# Substitutions in a nanobody against an ImmA/IrrE family peptidase

The target is an ImmA/IrrE family metallo-endopeptidase, possibly a single domain of it, from unclassified Candidatus Saccharibacteria.

Target sequence: MAATITLSSIVKQLTRDYPRYRFQTGDVFSWSYHSQTITYIDEESPAAVAQLLHETAHAILGHHHYTRDIDLITIERQAWEAAIHQLAPNYNIILTMDDDVVQDALDTYRKWLHARSTCPTCGAVGIETAKHHYHCLLCTGNWRVNEARSCELRRYRK

Starting nanobody: QVQLVESGGGLVQAGGTLKLSCAASGSISRFETMAWYRQAPGKQRELVASINKGGSTDYADSVKGRFTISKDNAENTLYLRMNSLKPEDTAVYYCKATLWEGFRLYAYWGQGTQVTVSS

Here is the predicted structure of the unmutated complex.
């Protein structure tokens, strides 16, 4: 008889298979390179399982720093690819790029980049010239952005 | 920051009905999942029912057929209709929601509403 696939059972299996990482509950899904810790929300849902595999994929891939906003997007896509193609099959989990949780995450990344790269003066596309600093390709204005990880995006014209 | 406020709890006789509400401070159409949990004295908090962004629902075995979870995106409110209540349903009921904040999926909890079912 096949066991029911639950978040708690997957966490137990991951902890056994990847003893170098700490798995802990919290109010967010995250990977911390410095503490080698995967934080997950204790929720029994397919979305929670998918996010757990995503954060574990960050750990396996050794994700740490990024320099530009587009590099962060690349890192996030790499983690989904590893979650889908490496981790999910090993735990008898069905996860594909078409799943709502994956598509919602990708939409979030696209919206985040769009909002940061849109010139606050003229609405044209900007390019990131240094971390969190943008230059408008049309009006040549400049602005800074905050991290916007747990708060609203702010754009500072100086 | 999302705030969740539960209401509709109280004292009810066995066999009775209650409808719990969870009002959110923002648009619930953004939430990946909303759920009701409950915690009886001396016991661990347990999932009662959940509803995802697409409307798919799931229920604990102990409440299937008796409880119905639903949401109203226009009112930004999650509901739990509880029928055929039993003394075993006595607990504090908590609303939970998850949503994206930047690149991270966060969970938010309400403070709970007491449901007491008398025999």
């Amino acid at each position: 008889m096949a066991a029911t696939i639950t978040l708690s059972s997957i966490v137990k299996q991951l902890t056994r298979d990847y003893p170098r990482y700490r798995f802990q509950t919290g109010d967010v899904f995250s990977w911390s390179y410095h503490s080698q810790t995967i934080t997950y929300i204790d929720e029994e849902s397919p979305a929670a399982v998918a996010q757990l595999l995503h954060e574990t994929a960050h750990a396996i891939l050794g994700h740490h720093h990024y320099t530009r906003d587009i590099d962060l997007i690349t890192i996030e896509r790499q983690a989904w690819e590893a979650a889908i193609h490496q981790l999910a099959p090993n735990y008898n989990i069905i996860l594909t790029m078409d799943d709502d949780v994956v598509q919602d995450a990708l939409d979030t990344y696209r919206k985040w980049l769009h909002a940061r790269s849109t010139c606050p003066t003229c609405g044209a596309v900007g390019i990131e010239t240094a971390k969190h600093h943008y230059h408008c390709l049309l009006c040549t204005g400049n602005w800074r952005v905050n991290e916007a990880r747990s708060c609203e995006l702010r754009r500072y014209r100086k | 920051q999302v705030q969740l406020v539960e209401s509709g709890g109280g004292l009810v006789q066995a066999g009775g009905t209650l409808k719990l509400s969870c009002a959110a401070s923002g648009s619930i159409s953004r939430f990946e999942t909303m759920a009701w949990y409950r915690q009886a004295p001396g016991k661990q908090r347990e999932l009662v029912a959940s509803i995802n962004k697409g409307g798919s629902t799931d229920y604990a075995d102990s409440v299937k057929g008796r409880f119905t979870i639903s949401k109203d995106n226009a009112e930004n409110t999650l509901y739990l209709r509880m029928n055929s209540l039993k003394p075993e349903d006595t607990a504090v009921y908590y609303c939970k929601a998850t949503l994206w904040e930047g690149f991270r999926l966060y969970a938010y909890w309400g403070q709970g509403t007491q449901v007491t079912v008398s025999s």

The target's site combines helices, including Asp104 to Trp112, with loop residues such as Asp27 to Phe29 and Glu43. All structures and binding outcomes here are computed, not measured. Substitutions are always in the nanobody, numbered sequentially along its chain.

## Gly102Ala and Phe103Tyr

Q: What do Gly102Ala and Phe103Tyr do in CDR3?

A: Predicted binding is sharply reduced, with no reliable pose. Phe103 normally rests against target Leu72, Ile73, Glu76, Tyr109 and Trp112. A hydroxyl may fit poorly there, or alanine may strain the loop.

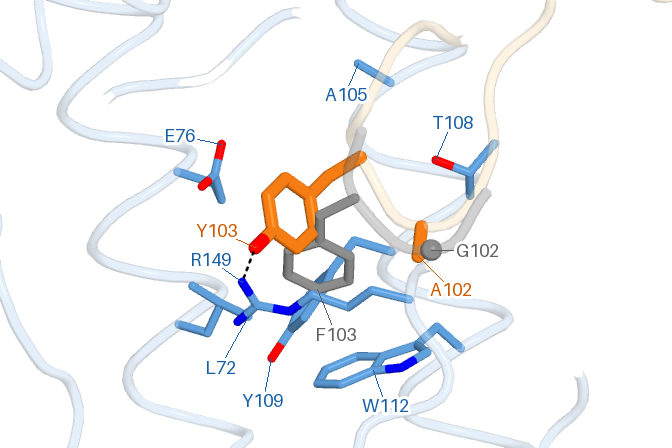
Gly102Ala and Phe103Tyr near target Tyr109 and Trp112, with old side chains gray, new ones orange and target residues blue. The close-ups each come from a single predicted structure, whose polar contacts are dashed; the text counts only contacts that most of the models share.

## Glu32Gln

Q: How does Glu32Gln fare in CDR1?

A: Predicted binding is essentially unchanged. A like-charge pairing with target Asp104 becomes a hydrogen bond, but nanobody Trp100 loses contact with target Gln51. The starting design remains the current lead.

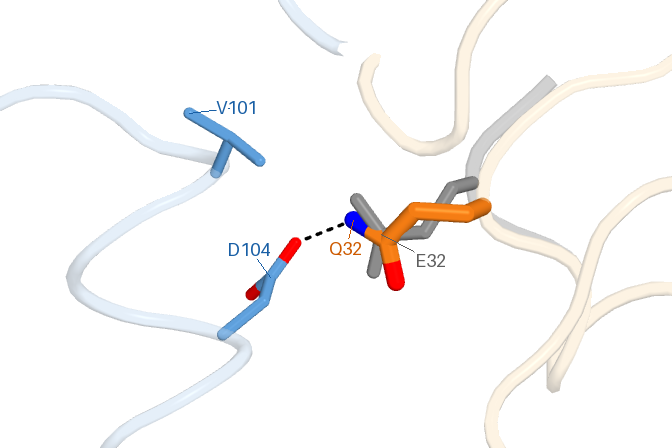
Glu32Gln with target Val101 and Asp104.

## Leu105Thr

Q: What follows from Leu105Thr in CDR3?

A: It is predicted to be very damaging, leaving placement uncertain. Leucine forms a backbone hydrogen bond with target Phe29 and lies against Phe29 and Gln51. Shorter, branched threonine probably fills that space poorly.

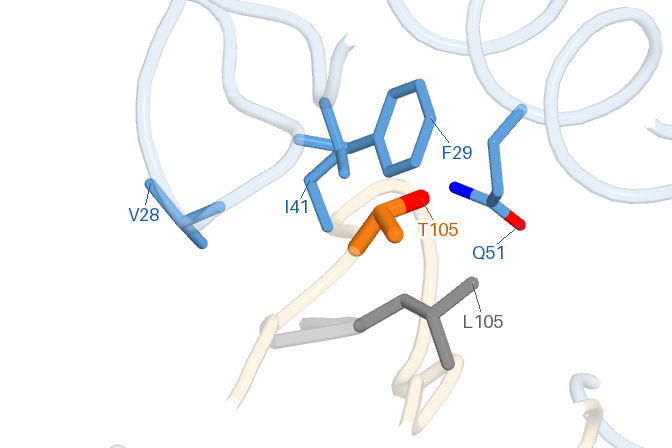
Leu105Thr, laid onto the earlier pose, with target Phe29 and Gln51.

## Thr98Asn

Q: And Thr98Asn, also in CDR3?

A: Predicted binding drops steeply, and no dependable pose emerges. Threonine only grazes target Ile41 and Glu43, so contacts hardly explain the loss.

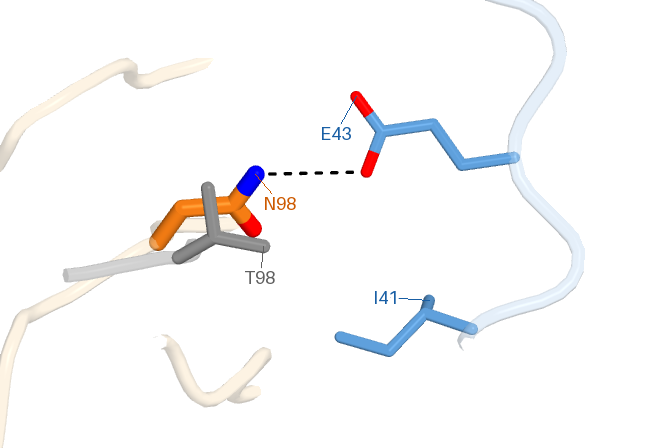
Thr98Asn with target Ile41 and Glu43.

## Glu32Gln and Lys96Gln

Q: What if Glu32Gln accompanies Lys96Gln in CDR3?

A: The pair is predicted to weaken binding greatly, without a credible pose. Since Glu32Gln alone is tolerated, suspicion falls on Gln96, which cannot form lysine's salt bridge with target Glu43.

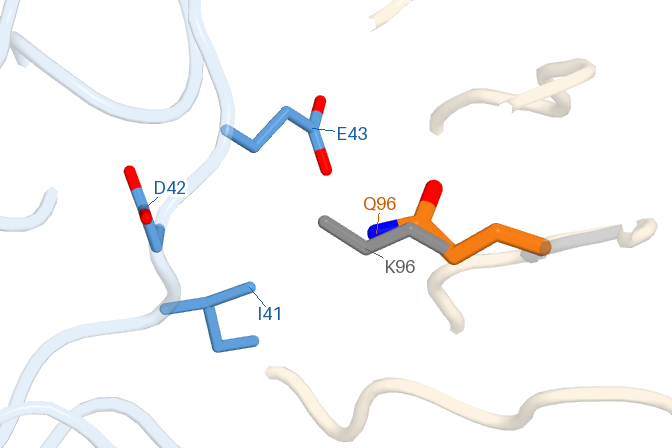
Lys96Gln, laid onto the earlier pose, with target Glu43.

## Leu105Ile and Tyr106Leu

Q: How do Leu105Ile and Tyr106Leu affect CDR3?

A: Predicted binding is heavily reduced, and the arrangement is unresolved. The original residues cover target Phe29 and Val28, respectively. Both replacements are hydrophobic, suggesting that shape matters at one or both positions.

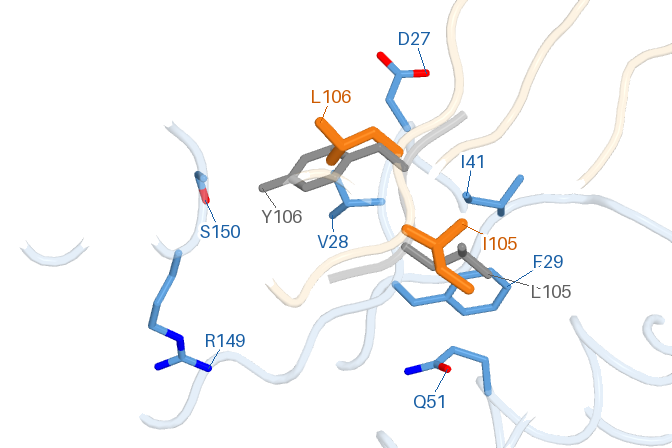
Leu105Ile and Tyr106Leu with target Val28 and Phe29.

## Lys53Ser and Arg104Tyr

Q: What about Lys53Ser in CDR2 with Arg104Tyr in CDR3?

A: They are predicted to be severely damaging, with no trustworthy pose. Serine forfeits lysine's salt bridge to target Asp104, while tyrosine replaces an arginine lying against target Val28 and Ser30. Either could be responsible.

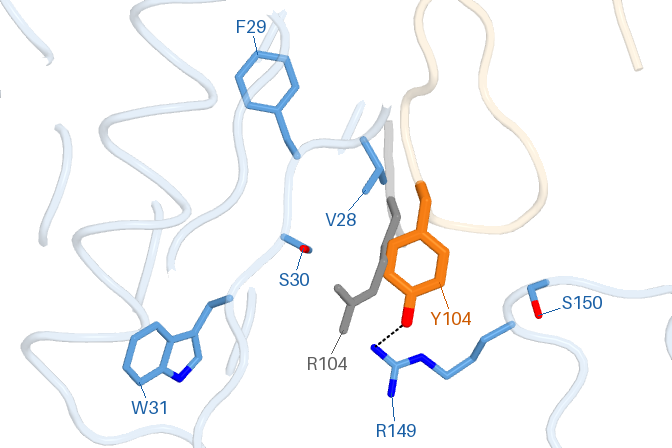
Arg104Tyr with target Val28 and Ser30.

## Glu32Gln and Gly54Asn

Q: What happens when Glu32Gln joins Gly54Asn in CDR2?

A: Predicted binding is improved, and this design becomes the current lead. Gln32 brushes target Ala47 and Asp104, and Asn54 makes a faint new contact with target Asp100. Nanobody Thr98 gains a hydrogen bond to target Glu43, and Phe103 a backbone one to target Arg149. Glu32Gln alone is neutral, so the gain may come from Asn54 or the combination.

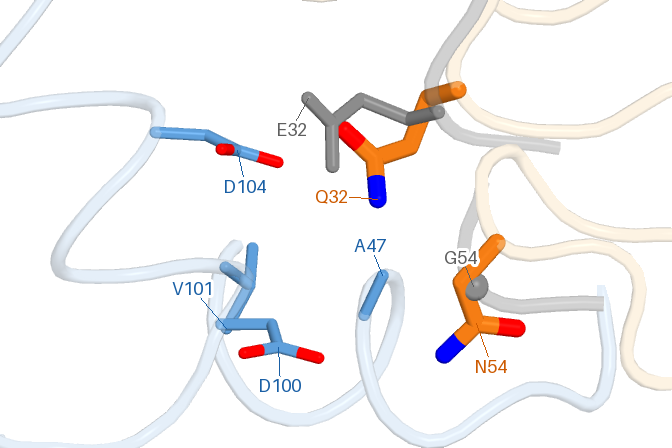
Glu32Gln and Gly54Asn with target Ala47, Asp100 and Asp104.

## Phe31Ile

Q: Does Phe31Ile in CDR1 matter?

A: It is predicted to strengthen binding and joins the current lead. Neither side chain holds a steady contact with the target, so any benefit is presumably indirect, perhaps through loop shape.

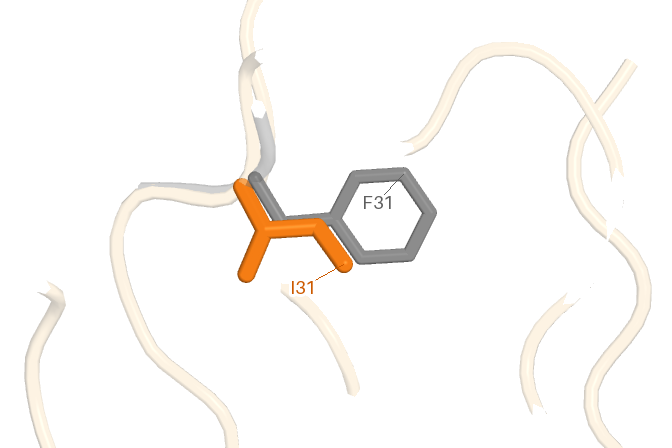
Phe31Ile, with no target residue close enough to draw.

## Phe103Pro

Q: What does Phe103Pro do in CDR3?

A: Predicted binding is reduced. Proline keeps target Tyr109, Trp112 and Arg149 but loses Leu72, Ile73, Glu76 and Thr108, probably because its small ring lacks the reach. Nanobody Arg104 gains a hydrogen bond to the backbone of target Arg149, but also approaches its like charge.

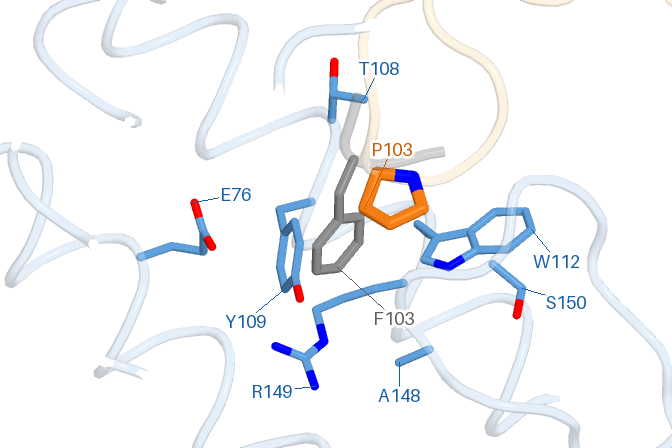
Phe103Pro with target Glu76, Tyr109 and Trp112.

## Ile28Thr

Q: How does Ile28Thr fare in CDR1?

A: It is predicted to be tolerated, and the current lead stands. Neither residue engages the target steadily, though nanobody Gln32 slips off target Ala47.

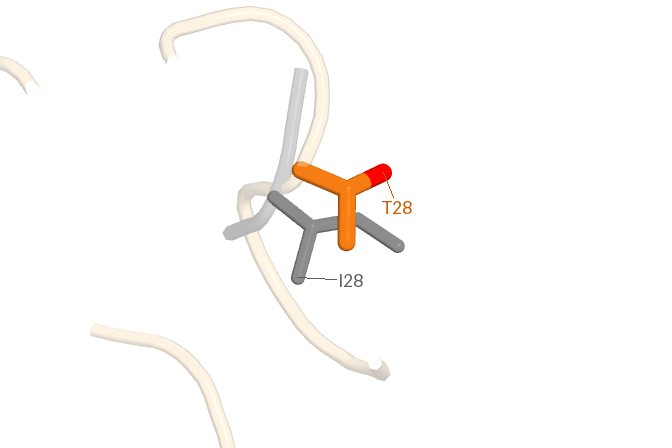
Ile28Thr, with no target residue near enough to show.

## Gly102Arg and Tyr106Lys

Q: What comes of Gly102Arg and Tyr106Lys in CDR3?

A: Predicted binding falls substantially. Where glycine skims target Thr108 and Arg149, arginine reaches target Glu152 and hydrogen-bonds to the backbone of Cys151. Lys106 still meets target Val28. However, nanobody Phe103 loses target Leu72 and Ile73, suggesting that the new contacts come at the expense of hydrophobic packing.

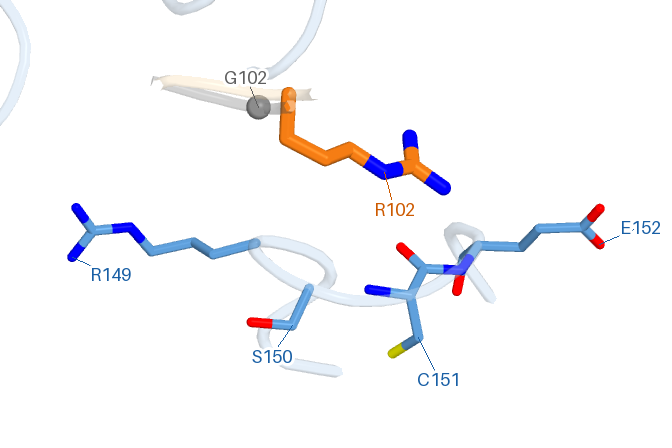
Gly102Arg with target Cys151 and Glu152.

## Thr98Asn and Arg104Leu

Q: How does CDR3 respond to Thr98Asn with Arg104Leu?

A: They are predicted to weaken binding drastically, leaving the pose in doubt. In the current lead, Thr98 hydrogen-bonds to target Glu43 and Arg104 touches target Val28. Thr98Asn alone is already predicted to be damaging in the starting design, so leucine's role is unclear.

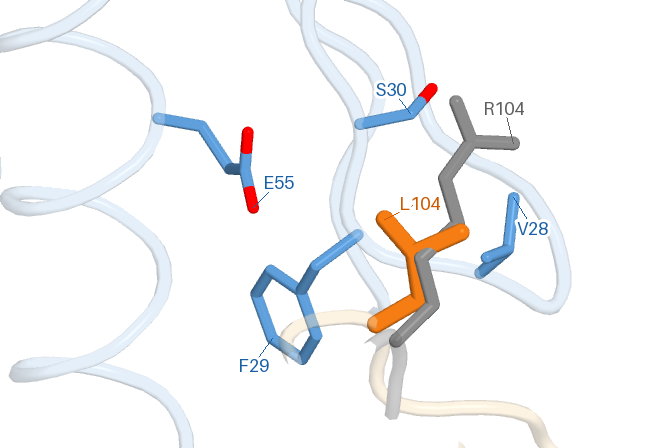
Arg104Leu, laid onto the earlier pose, with target Val28 and Ser30.

## Tyr106Leu and Ala107Asn

Q: What about Tyr106Leu with Ala107Asn in CDR3?

A: Predicted binding is greatly reduced, and no convincing pose forms. Tyr106 covers target Val28, while Ala107 nestles against target Asp27 and Ile41, with a backbone hydrogen bond to Asp27. Asparagine may crowd this spot, or the tyrosine ring may be missed.

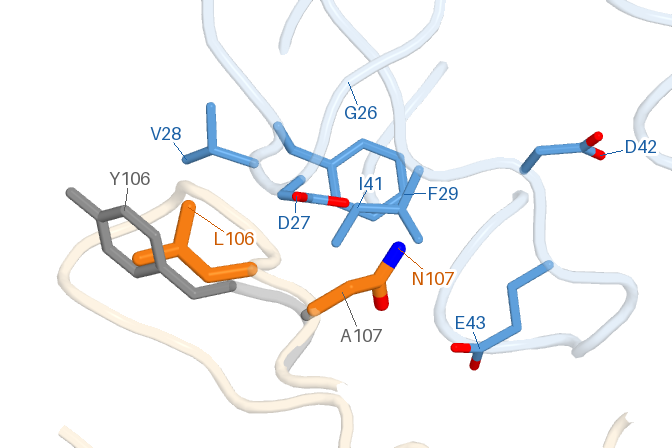
Tyr106Leu and Ala107Asn, laid onto the earlier pose, with target Asp27, Val28 and Ile41.

## Lys96Ser

Q: What does Lys96Ser do in CDR3?

A: It is predicted to be highly damaging, with no settled pose. Like glutamine, serine lacks the charge to pair with target Glu43, which supports an important role for that salt bridge.

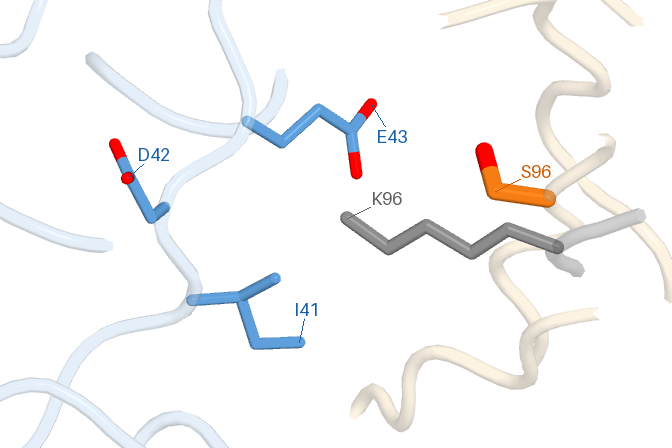
Lys96Ser with target Glu43.

## Leu99Ala and Trp100Phe

Q: How do Leu99Ala and Trp100Phe fare in CDR3?

A: The pair is predicted to be advantageous and enters the current lead. Position 99 has no steady target contact before or after. Phe100 keeps target Val101, trading Gln51 and Ala105 for Asp104. In CDR1, Arg30 now meets target Thr108, while Gln32 touches target Val101 and hydrogen-bonds to Asp104. The smaller side chains may let CDR1 settle closer.

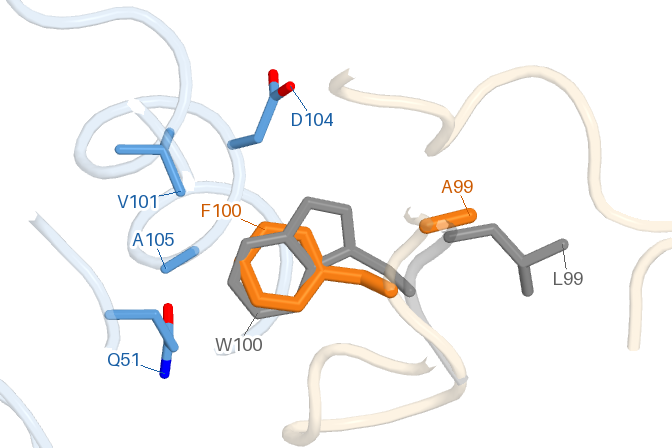
Leu99Ala and Trp100Phe with target Val101 and Asp104.

## Phe100Trp

Q: What if Phe100Trp restores tryptophan in CDR3?

A: Predicted binding is reduced, although tryptophan regains target Gln51 and Ala105 while keeping Val101 and Asp104. With Ala99 held constant, the predictions prefer phenylalanine, perhaps for its size; broader contact does not guarantee better fit.

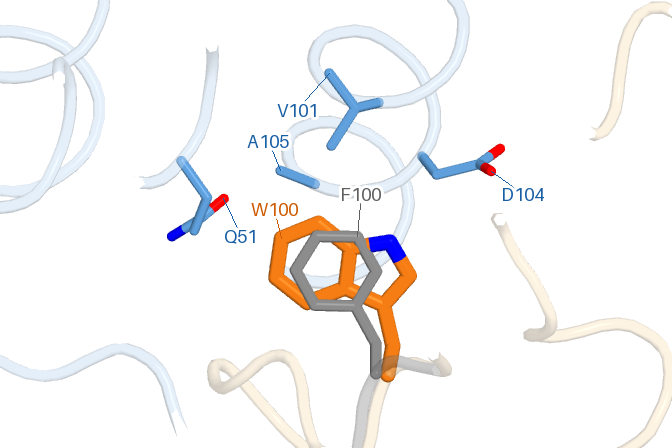
Phe100Trp with target Gln51, Val101 and Ala105.

## Asn52Tyr

Q: What does Asn52Tyr do in CDR2?

A: Predicted binding stays about level, so the substitution is not kept. Tyrosine retains target Pro46 and adds Ser45, and nanobody Lys53 reaches target Asp100, apparently to little effect.

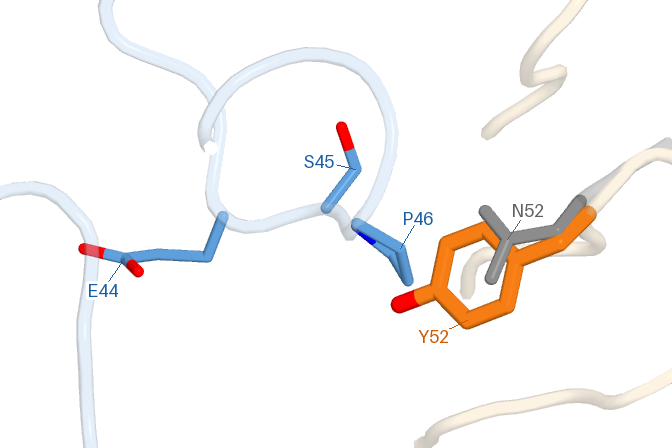
Asn52Tyr with target Ser45 and Pro46.

## What this target wants

The best design carries Phe31Ile, Glu32Gln, Gly54Asn, Leu99Ala and Trp100Phe. Its predicted binding is much improved over the start, with a confidently modelled interface.

Final nanobody: QVQLVESGGGLVQAGGTLKLSCAASGSISRIQTMAWYRQAPGKQRELVASINKNGSTDYADSVKGRFTISKDNAENTLYLRMNSLKPEDTAVYYCKATAFEGFRLYAYWGQGTQVTVSS

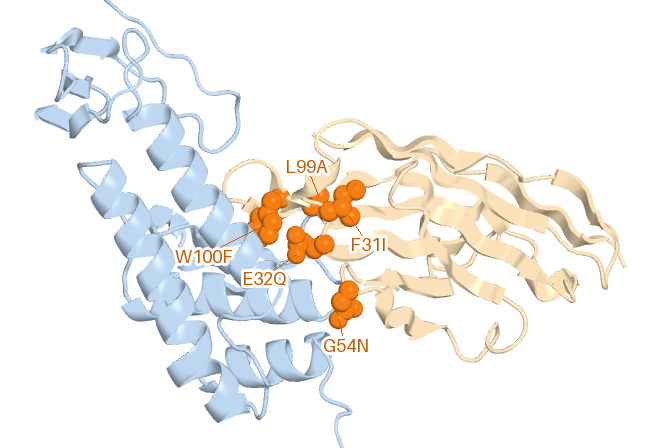
The final complex, with the target pale blue, the nanobody pale orange and substituted side chains as orange spheres.

The predictions favor an interface carried mainly by CDR3. Phe103 supplies an aromatic ring to the largely hydrophobic patch around target Leu72, Ile73, Tyr109 and Trp112. Leu105 and Ala107 make backbone bonds with target Phe29 and Asp27. Positive Lys96 and hydroxyl-bearing Thr98 and Thr33 meet target Glu43. Around target Asp104, the favored design places neutral Gln32, positive Lys53 and Phe100 rather than tryptophan. It also retains Ile31, Asn54 and Ala99, despite little direct contact.

The predictions argue against removing the charge at nanobody position 96, and against Asn98, Pro103 and Thr105. Replacing Lys53, Gly102, Arg104, Tyr106 or Ala107 also looks risky, although that evidence comes only from paired substitutions.